# Editing an antibody Fv against the molybdopterin synthase sulfur carrier subunit

Our target is the molybdopterin synthase sulfur carrier subunit: MKIYARFFALYRERVGQTMVEMDLPEDATVADLVDDVLKRWPDFSPEPSKIVTAANKEYVKHTHVLEDGDEVAFIPPVSGGA

We start from this Fv, numbered sequentially along each chain: VH: QVQLQESGPGLVKPSETLSLTCTVSGFSDTVYDDHWVRQAPGKGLEWLGVILYNGSAYYNTPFTSRLTISVDTSKNQFSLKLSSVTAADTAVYYCARDEVFEDDHWGQGTLVTVSS VL: EIVLTQSPDFQSVTPKEKVTITCRASQSVYLDLHWYQQKPDQSPKLLIKHVNRRESGIPSRFSGSGSGTDFTLTINSLEAEDAATYYCQQDFGFTGTFGQGTKLEIK

The two are predicted to dock like this:
Amino acid sequence: MKIYARFFALYRERVGQTMVEMDLPEDATVADLVDDVLKRWPDFSPEPSKIVTAANKEYVKHTHVLEDGDEVAFIPPVSGGA
Amino acid sequence: QVQLQESGPGLVKPSETLSLTCTVSGFSDTVYDDHWVRQAPGKGLEWLGVILYNGSAYYNTPFTSRLTISVDTSKNQFSLKLSSVTAADTAVYYCARDEVFEDDHWGQGTLVTVSS
Amino acid sequence: EIVLTQSPDFQSVTPKEKVTITCRASQSVYLDLHWYQQKPDQSPKLLIKHVNRRESGIPSRFSGSGSGTDFTLTINSLEAEDAATYYCQQDFGFTGTFGQGTKLEIK
């Protein structure tokens, strides 16, 4: 199953790309994707379980089940908003 | 919902500093990367640089000695300063924002003419 | 420095025909390649992000393909409003660059 991880700001700096293709088993979750990102970039986040994620432009929990071709944005912390 | 507007002087003398501000209106509740792009009359698009949401700035190689991009989060603005301008810096200057939910926000562009 | 070279620089095309524009990168940009349309006196408009991901509101006649160093924008049935200049753009790493542009005119 092909999943496309998308990176912004400090996550983009850590990865060096704005989008990366990841191979995952069928019925993998966002948590599985986060685990694979940390395997490839061990210093990606000190608290992986707290990484905010969005699938197909909607915020999702790490228990969200992925479908082939899904785009998942990894959203760094937003302080102050606006 | 997000709108970008470039502002600054339309005429700049040679050797002086070109200074532009992009004012962002509307609400963005996600992260973004902000860009400056220019286009000389009758020419193609030229990417100038980016300032990331975390404050890191990166510049196109020809501009690394002359270009500064900065952000003022309290005013919801980001800015461009290009020093030591010449007639070759005459262009329409665009600001743009790339964000998670809306990928393509561009200002309408502002013409800056470098002339004595 | 990553250089993007588009082909052709200019093309005069008949409505309803298929148009193909290519973009070649001087080194791999992976999936970090995007396509823009610019009409006269307008700001650029993002058509396709990350090679083949069409932006919201973009007609299905626009499609993108390729990987690594060789990329293609295809317009499957050209419409009169598609007369514009088209640019590829890469943002691999942090140095964004544009191709030189491809101008499409309607015969």

Every complex here is modeled, and every binding outcome is predicted from those models rather than measured.

## Heavy-chain F101A, light-chain H50L

We begin with heavy-chain F101A and light-chain H50L, and this mutant ranks far worse than the parent sequence. Originally, heavy-chain Phe101 rests against target Ala54, Lys57 and Tyr59, while light-chain His50 touches target Arg6 and Met19 and hydrogen-bonds to Thr18. The mutant cannot be placed reliably, so we have no new contacts to inspect.

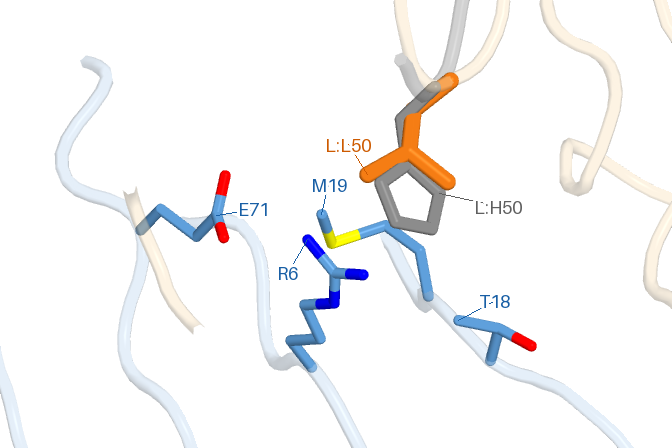
Light-chain H50L is shown with the old side chain gray, the new one orange, and target Arg6, Thr18, Met19 and Glu71 blue. Here and below, any dashes link polar atoms that lie close in one sampled model; the description keeps to bonds found in a majority of the models.

## Heavy-chain F101L, light-chain D91T/G93S

Heavy-chain F101L with light-chain D91T/G93S also ranks far worse. Leucine reaches target Lys57 and Tyr59 but misses Ala54. Light-chain Thr91 keeps its backbone hydrogen bond to target Arg12, whereas Ser93 loses glycine's backbone bonds to target Arg12 and Gly16. Either site could be responsible.

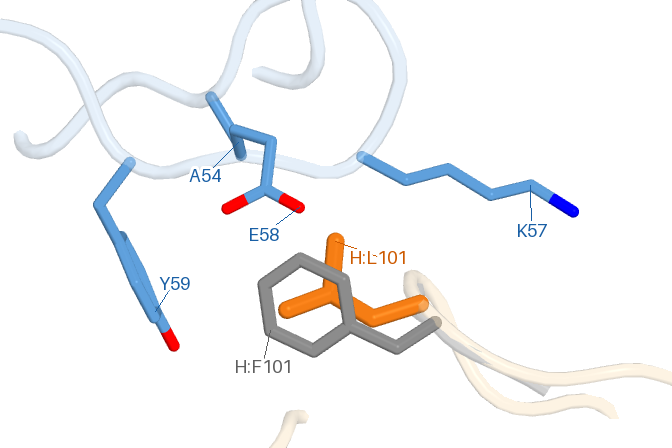
Heavy-chain F101L sits beside target Ala54, Lys57 and Tyr59.

## Heavy-chain N54L/G55R

Now take heavy-chain N54L/G55R, which ranks better and becomes the parent sequence. Leu54 gives up asparagine's contact with target Leu10 and hydrogen bond to Glu13, and only grazes Ser79. But where glycine had no stable partner, Arg55 lies along target Ala9, Leu10 and Glu13 and forms a salt bridge with that glutamate. Its long, positively charged side chain plausibly outweighs the losses.

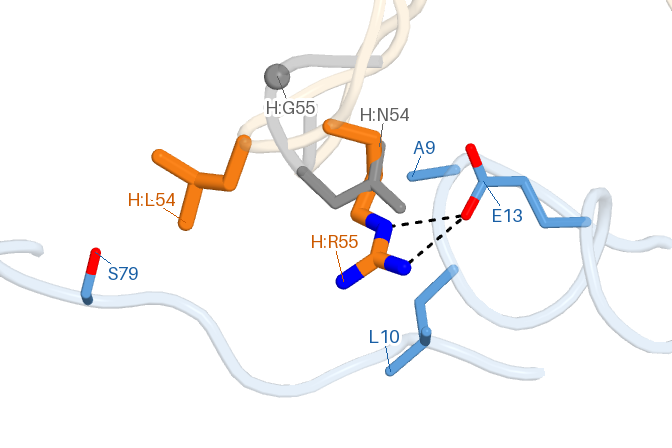
Heavy-chain N54L/G55R appears with target Ala9, Leu10, Glu13 and Ser79.

## Heavy-chain D98M, light-chain F94W

With heavy-chain D98M and light-chain F94W, the design ranks worse. Uncharged methionine cannot keep aspartate's salt bridge to target Arg6. Tryptophan touches target Glu13, as phenylalanine did, but loses Arg12. Looser contact with these arginines may be the cost.

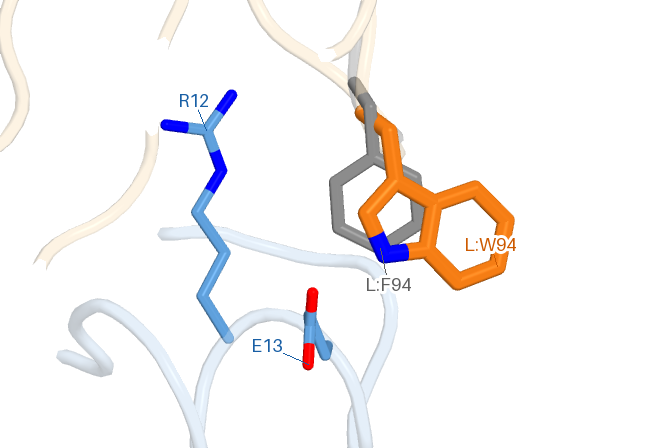
Light-chain F94W faces target Arg12 and Glu13.

## Heavy-chain D103E, light-chain D32Y

Pair heavy-chain D103E with light-chain D32Y, and the mutant ranks far worse. Light-chain Asp32 hydrogen-bonds to the target's Thr18 side chain and the backbone of Thr18 and Met19. Tyrosine keeps the Met19 bond and adds one to target Gln17, but loses Thr18, perhaps because a bulky ring fits poorly there. Heavy-chain Glu103 also drops the parent sequence's salt bridge to target Lys57.

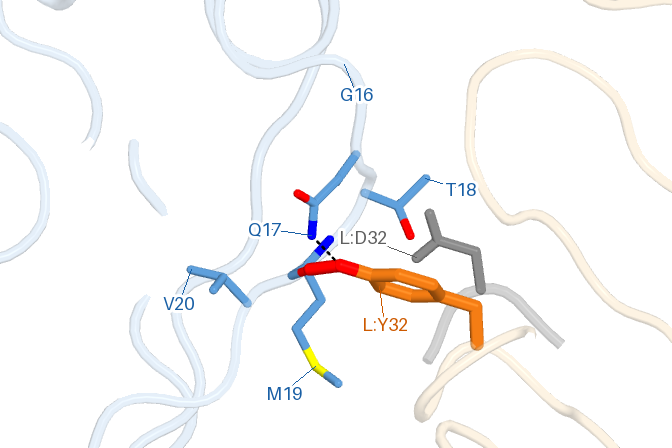
Light-chain D32Y lies along target Gly16 through Val20.

## Heavy-chain Y53M, light-chain K49E/H50D

Heavy-chain Y53M plus light-chain K49E/H50D ranks far worse. Methionine retains contact with target Val78, and both new acids form salt bridges with target Arg6, where Lys49 had placed a like charge. But notice that light-chain Asp50 loses histidine's bond to target Thr18 and approaches the negative Glu71. Satisfying one charge may mean repelling its neighbor.

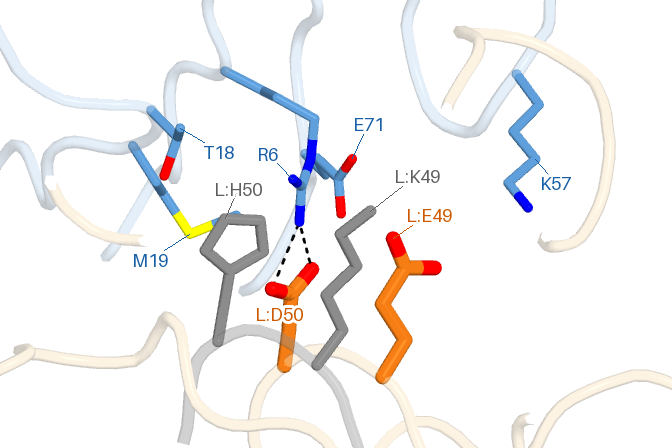
Light-chain K49E/H50D appears near target Arg6, Thr18, Met19 and Glu71.

## Heavy-chain E99D/D103A

Heavy-chain E99D/D103A ranks about the same, so we keep the parent sequence. Either acid at position 99 merely brushes target Arg6 and Phe8. Alanine removes the salt bridge to target Lys57, which suggests that this bridge contributes little.

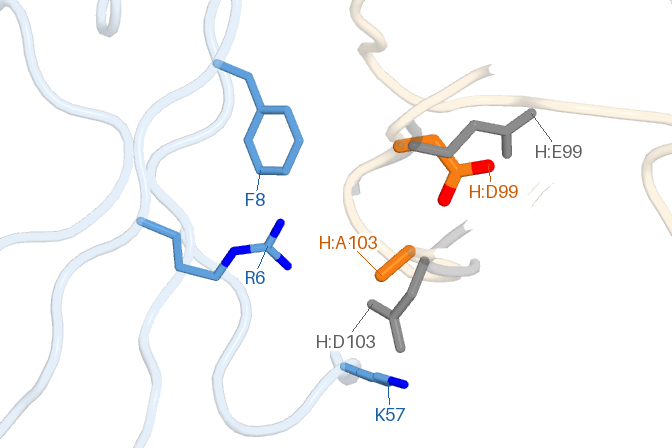
Heavy-chain E99D/D103A is drawn with target Arg6, Phe8 and Lys57.

## Heavy-chain R55T, light-chain F92Y

Combining heavy-chain R55T with light-chain F92Y leaves the ranking essentially unchanged, and neither is kept. Tyrosine meets target Gln17 just as phenylalanine did. Threonine loses target Ala9 and the Glu13 salt bridge, but heavy-chain Ser56 and Tyr58 gain contacts with Glu13, possibly compensating.

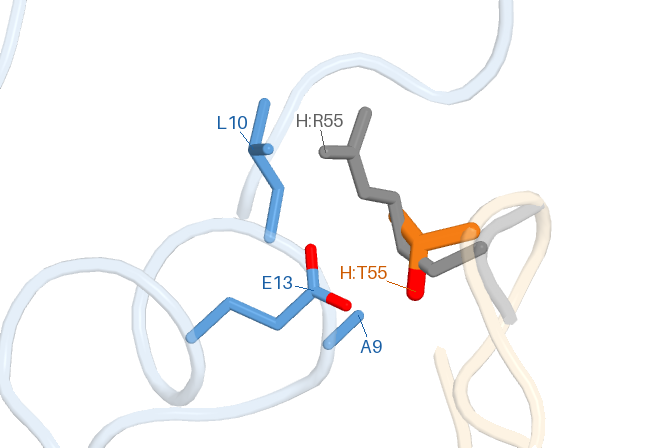
Heavy-chain R55T sits beside target Ala9, Leu10 and Glu13.

## Heavy-chain L52F/E99G

The heavy-chain L52F/E99G mutant ranks better, and we carry it forward. Phenylalanine covers target Ala9, Arg12 and Glu13 as leucine did, and position 99 stays marginal, so the edited residues' contacts don't explain the gain. Elsewhere, light-chain Asp91 gains a salt bridge to target Arg12, while heavy-chain Asp98 loses its bridge to target Arg6, which therefore looks dispensable.

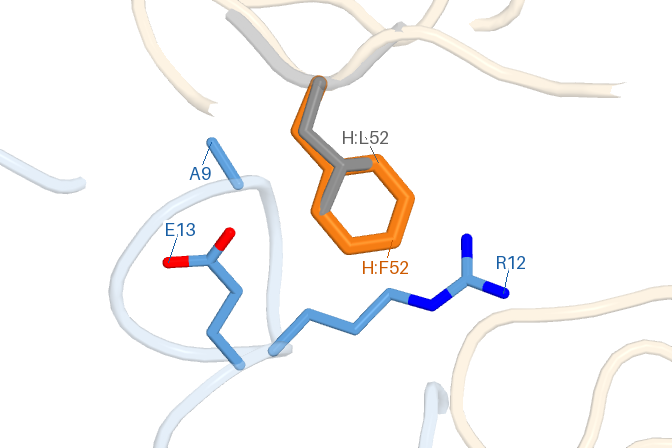
Heavy-chain L52F faces target Ala9, Arg12 and Glu13.

## Heavy-chain F52L/S56P, light-chain F94N

Heavy-chain F52L/S56P with light-chain F94N ranks better and gives us a new parent sequence. Leucine returns to the same target residues, and proline, like serine, only skims target Glu13. Asparagine trades phenylalanine's contact with Glu13 for a hydrogen bond to target Arg12. That polar partner may help, or proline may stiffen the loop; we cannot separate the effects.

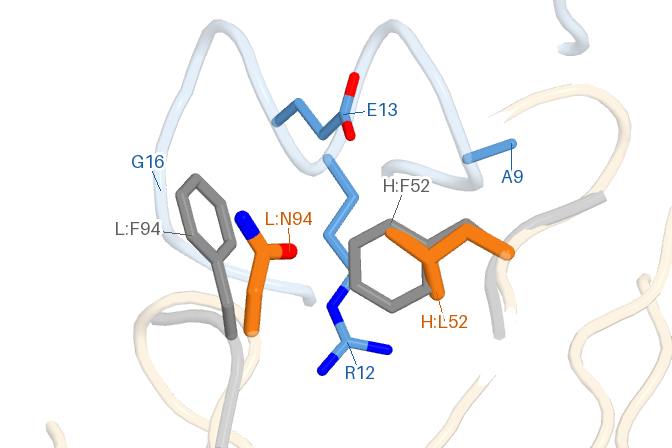
Heavy-chain F52L and light-chain F94N appear with target Ala9, Arg12, Glu13 and Gly16.

## Heavy-chain F101Q, light-chain D91W

Next come heavy-chain F101Q and light-chain D91W, which together rank far worse. Glutamine hydrogen-bonds to the target's Lys57 backbone but abandons Ala54 and Tyr59, probably a poor exchange. Tryptophan keeps the backbone bond to target Arg12 and leans against it, while heavy-chain Asp33 loses its salt bridge to that arginine.

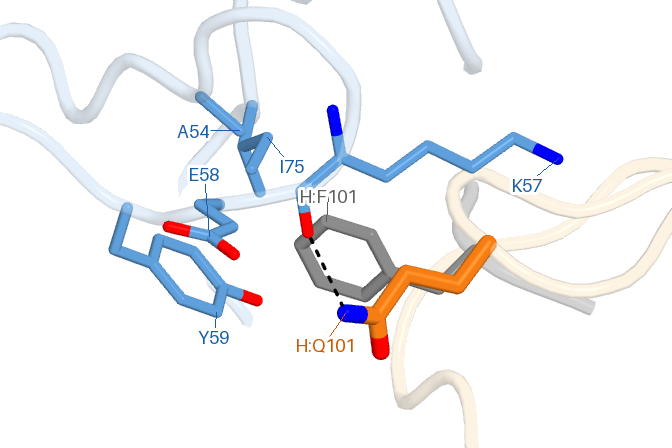
Heavy-chain F101Q is shown near target Ala54, Lys57 and Tyr59.

## Heavy-chain T30F/G99V, light-chain H50W

Introduce heavy-chain T30F/G99V and light-chain H50W, and the design ranks far worse. Phenylalanine reaches target Tyr59, valine grazes Phe8, and tryptophan adds Arg6 to histidine's contacts. However, heavy-chain Phe101 loses target Tyr59, and heavy-chain Val100 loses target Ile75 and its backbone bond to Arg6. The added bulk may displace that loop, CDR-H3.

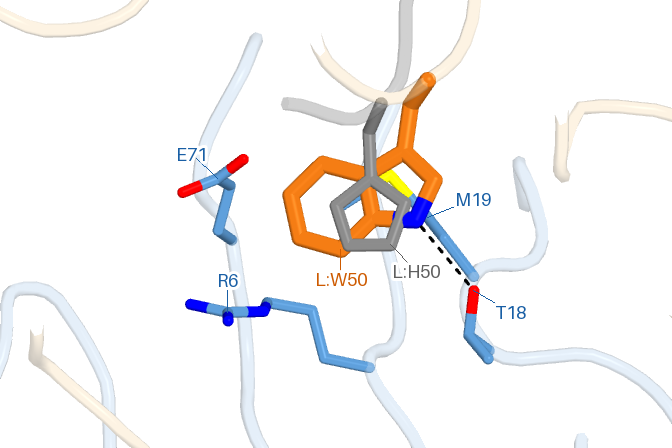
Light-chain H50W sits among target Arg6, Thr18, Met19 and Glu71.

## Heavy-chain L52D/R55G/F101L

Heavy-chain L52D/R55G/F101L ranks far worse than the parent sequence. Asp52 scarcely reaches target Ala9 and Arg12, Gly55 gives up arginine's contacts, and Leu101 again misses target Ala54. We are probably weakening separate patches at once.

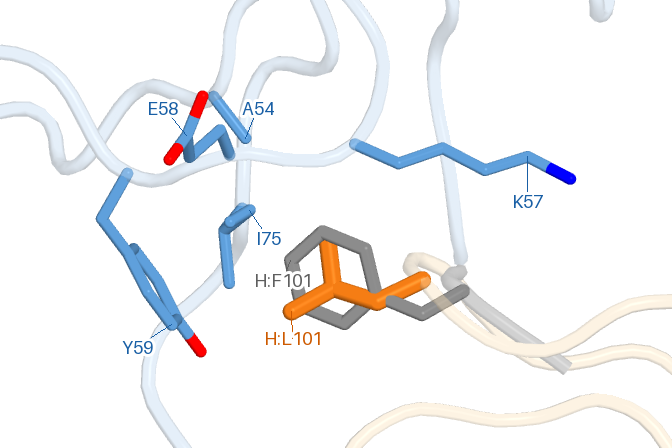
Heavy-chain F101L appears with target Ala54, Lys57, Tyr59 and Ile75.

## Heavy-chain F101Y, light-chain H50T

What about heavy-chain F101Y with light-chain H50T? It ranks far worse. Tyrosine preserves phenylalanine's contacts, but threonine loses the hydrogen bond to target Thr18, and light-chain Arg53 loses packing against target Met19 and Glu71. That points toward the light-chain edit, although tyrosine's hydroxyl could also matter.

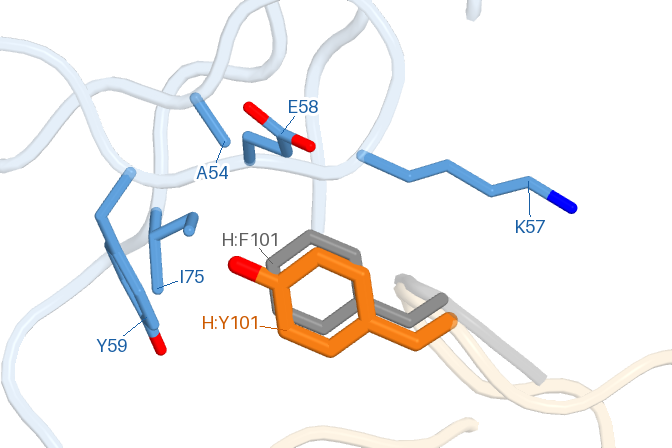
Heavy-chain F101Y faces target Ala54, Lys57 and Tyr59.

## Heavy-chain Y58E, light-chain L31F

The mutant carrying heavy-chain Y58E and light-chain L31F ranks far worse too. Tyrosine lay against target Glu13 and hydrogen-bonded to it; glutamate makes no lasting contact, perhaps because like charges repel. Phenylalanine keeps leucine's contact with target Met19 but exchanges Tyr4 for Glu21.

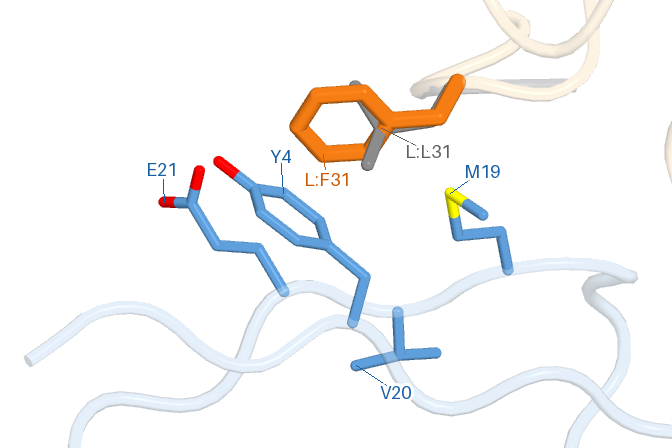
Light-chain L31F is drawn with target Tyr4, Met19 and Glu21.

## Heavy-chain L52I, light-chain D32G

Heavy-chain L52I alongside light-chain D32G ranks worse. Isoleucine holds target Ala9 and Arg12 but loses Glu13. Glycine removes aspartate's whole network with target Gln17, Thr18 and Met19. Light-chain Asp91 picks up a hydrogen bond to Thr18, which may soften the loss.

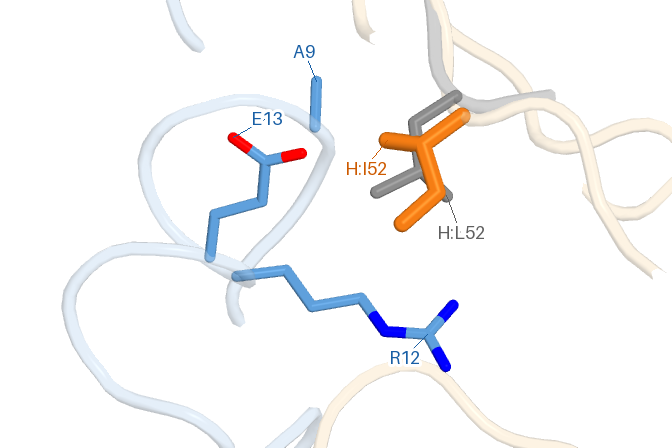
Heavy-chain L52I sits beside target Ala9, Arg12 and Glu13.

## Heavy-chain R55M, light-chain G93H

With heavy-chain R55M and light-chain G93H, the mutant ranks worse. Methionine still touches target Leu10 and Glu13, without Ala9 or the salt bridge. Histidine keeps the backbone bond to target Gly16 and settles against it. Threonine at 55 lost the same contacts without an evident penalty, so the missing bridge is an incomplete explanation.

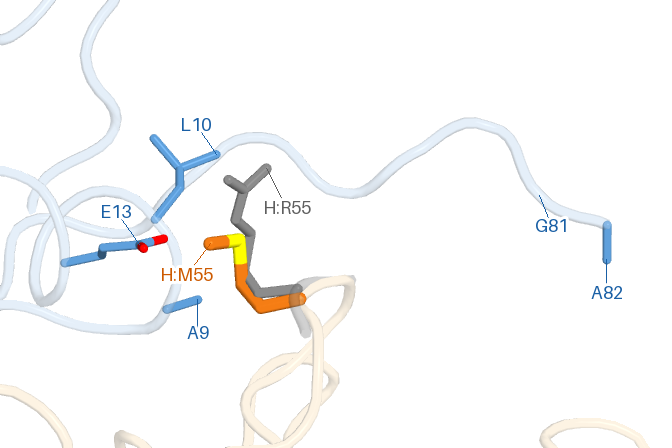
Heavy-chain R55M appears with target Ala9, Leu10 and Glu13.

## The resulting design and what the target wants

Our best design carries heavy-chain N54L/G55R/S56P/E99G and light-chain F94N. It ranks far better than the start, with a confidently predicted interface.

Here is its sequence: VH: QVQLQESGPGLVKPSETLSLTCTVSGFSDTVYDDHWVRQAPGKGLEWLGVILYLRPAYYNTPFTSRLTISVDTSKNQFSLKLSSVTAADTAVYYCARDGVFEDDHWGQGTLVTVSS VL: EIVLTQSPDFQSVTPKEKVTITCRASQSVYLDLHWYQQKPDQSPKLLIKHVNRRESGIPSRFSGSGSGTDFTLTINSLEAEDAATYYCQQDFGNTGTFGQGTKLEIK

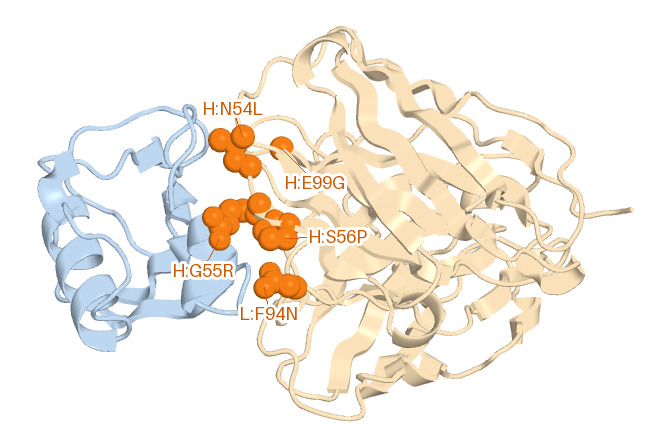
The whole complex shows the target pale blue, the binder pale orange, and side chains changed from the start as orange spheres.

Because edits always come in groups, our lessons about single positions are inferences. Around the target's Arg12 and Glu13 helix, the predictions favor packing combined with polar partners: heavy-chain Asp33 and light-chain Asn94 for Arg12, and heavy-chain Arg55 and Tyr58 for Glu13. Heavy-chain position 52 accepts leucine or phenylalanine, and 55 appears to tolerate threonine.

Along target Thr18 and Met19, they favor light-chain Leu31 for nonpolar contact, with compact Asp32 and His50 for hydrogen bonds. Against target Ala54, Lys57 and Tyr59, they favor the aromatic ring of heavy-chain Phe101. Every mutant that replaces heavy-chain Phe101 or light-chain His50 ranks far worse.

So the predictions favor keeping those anchors, while avoiding acids facing target Glu13 or Glu71 and extra bulk at light-chain positions 31, 32, 50 and 93.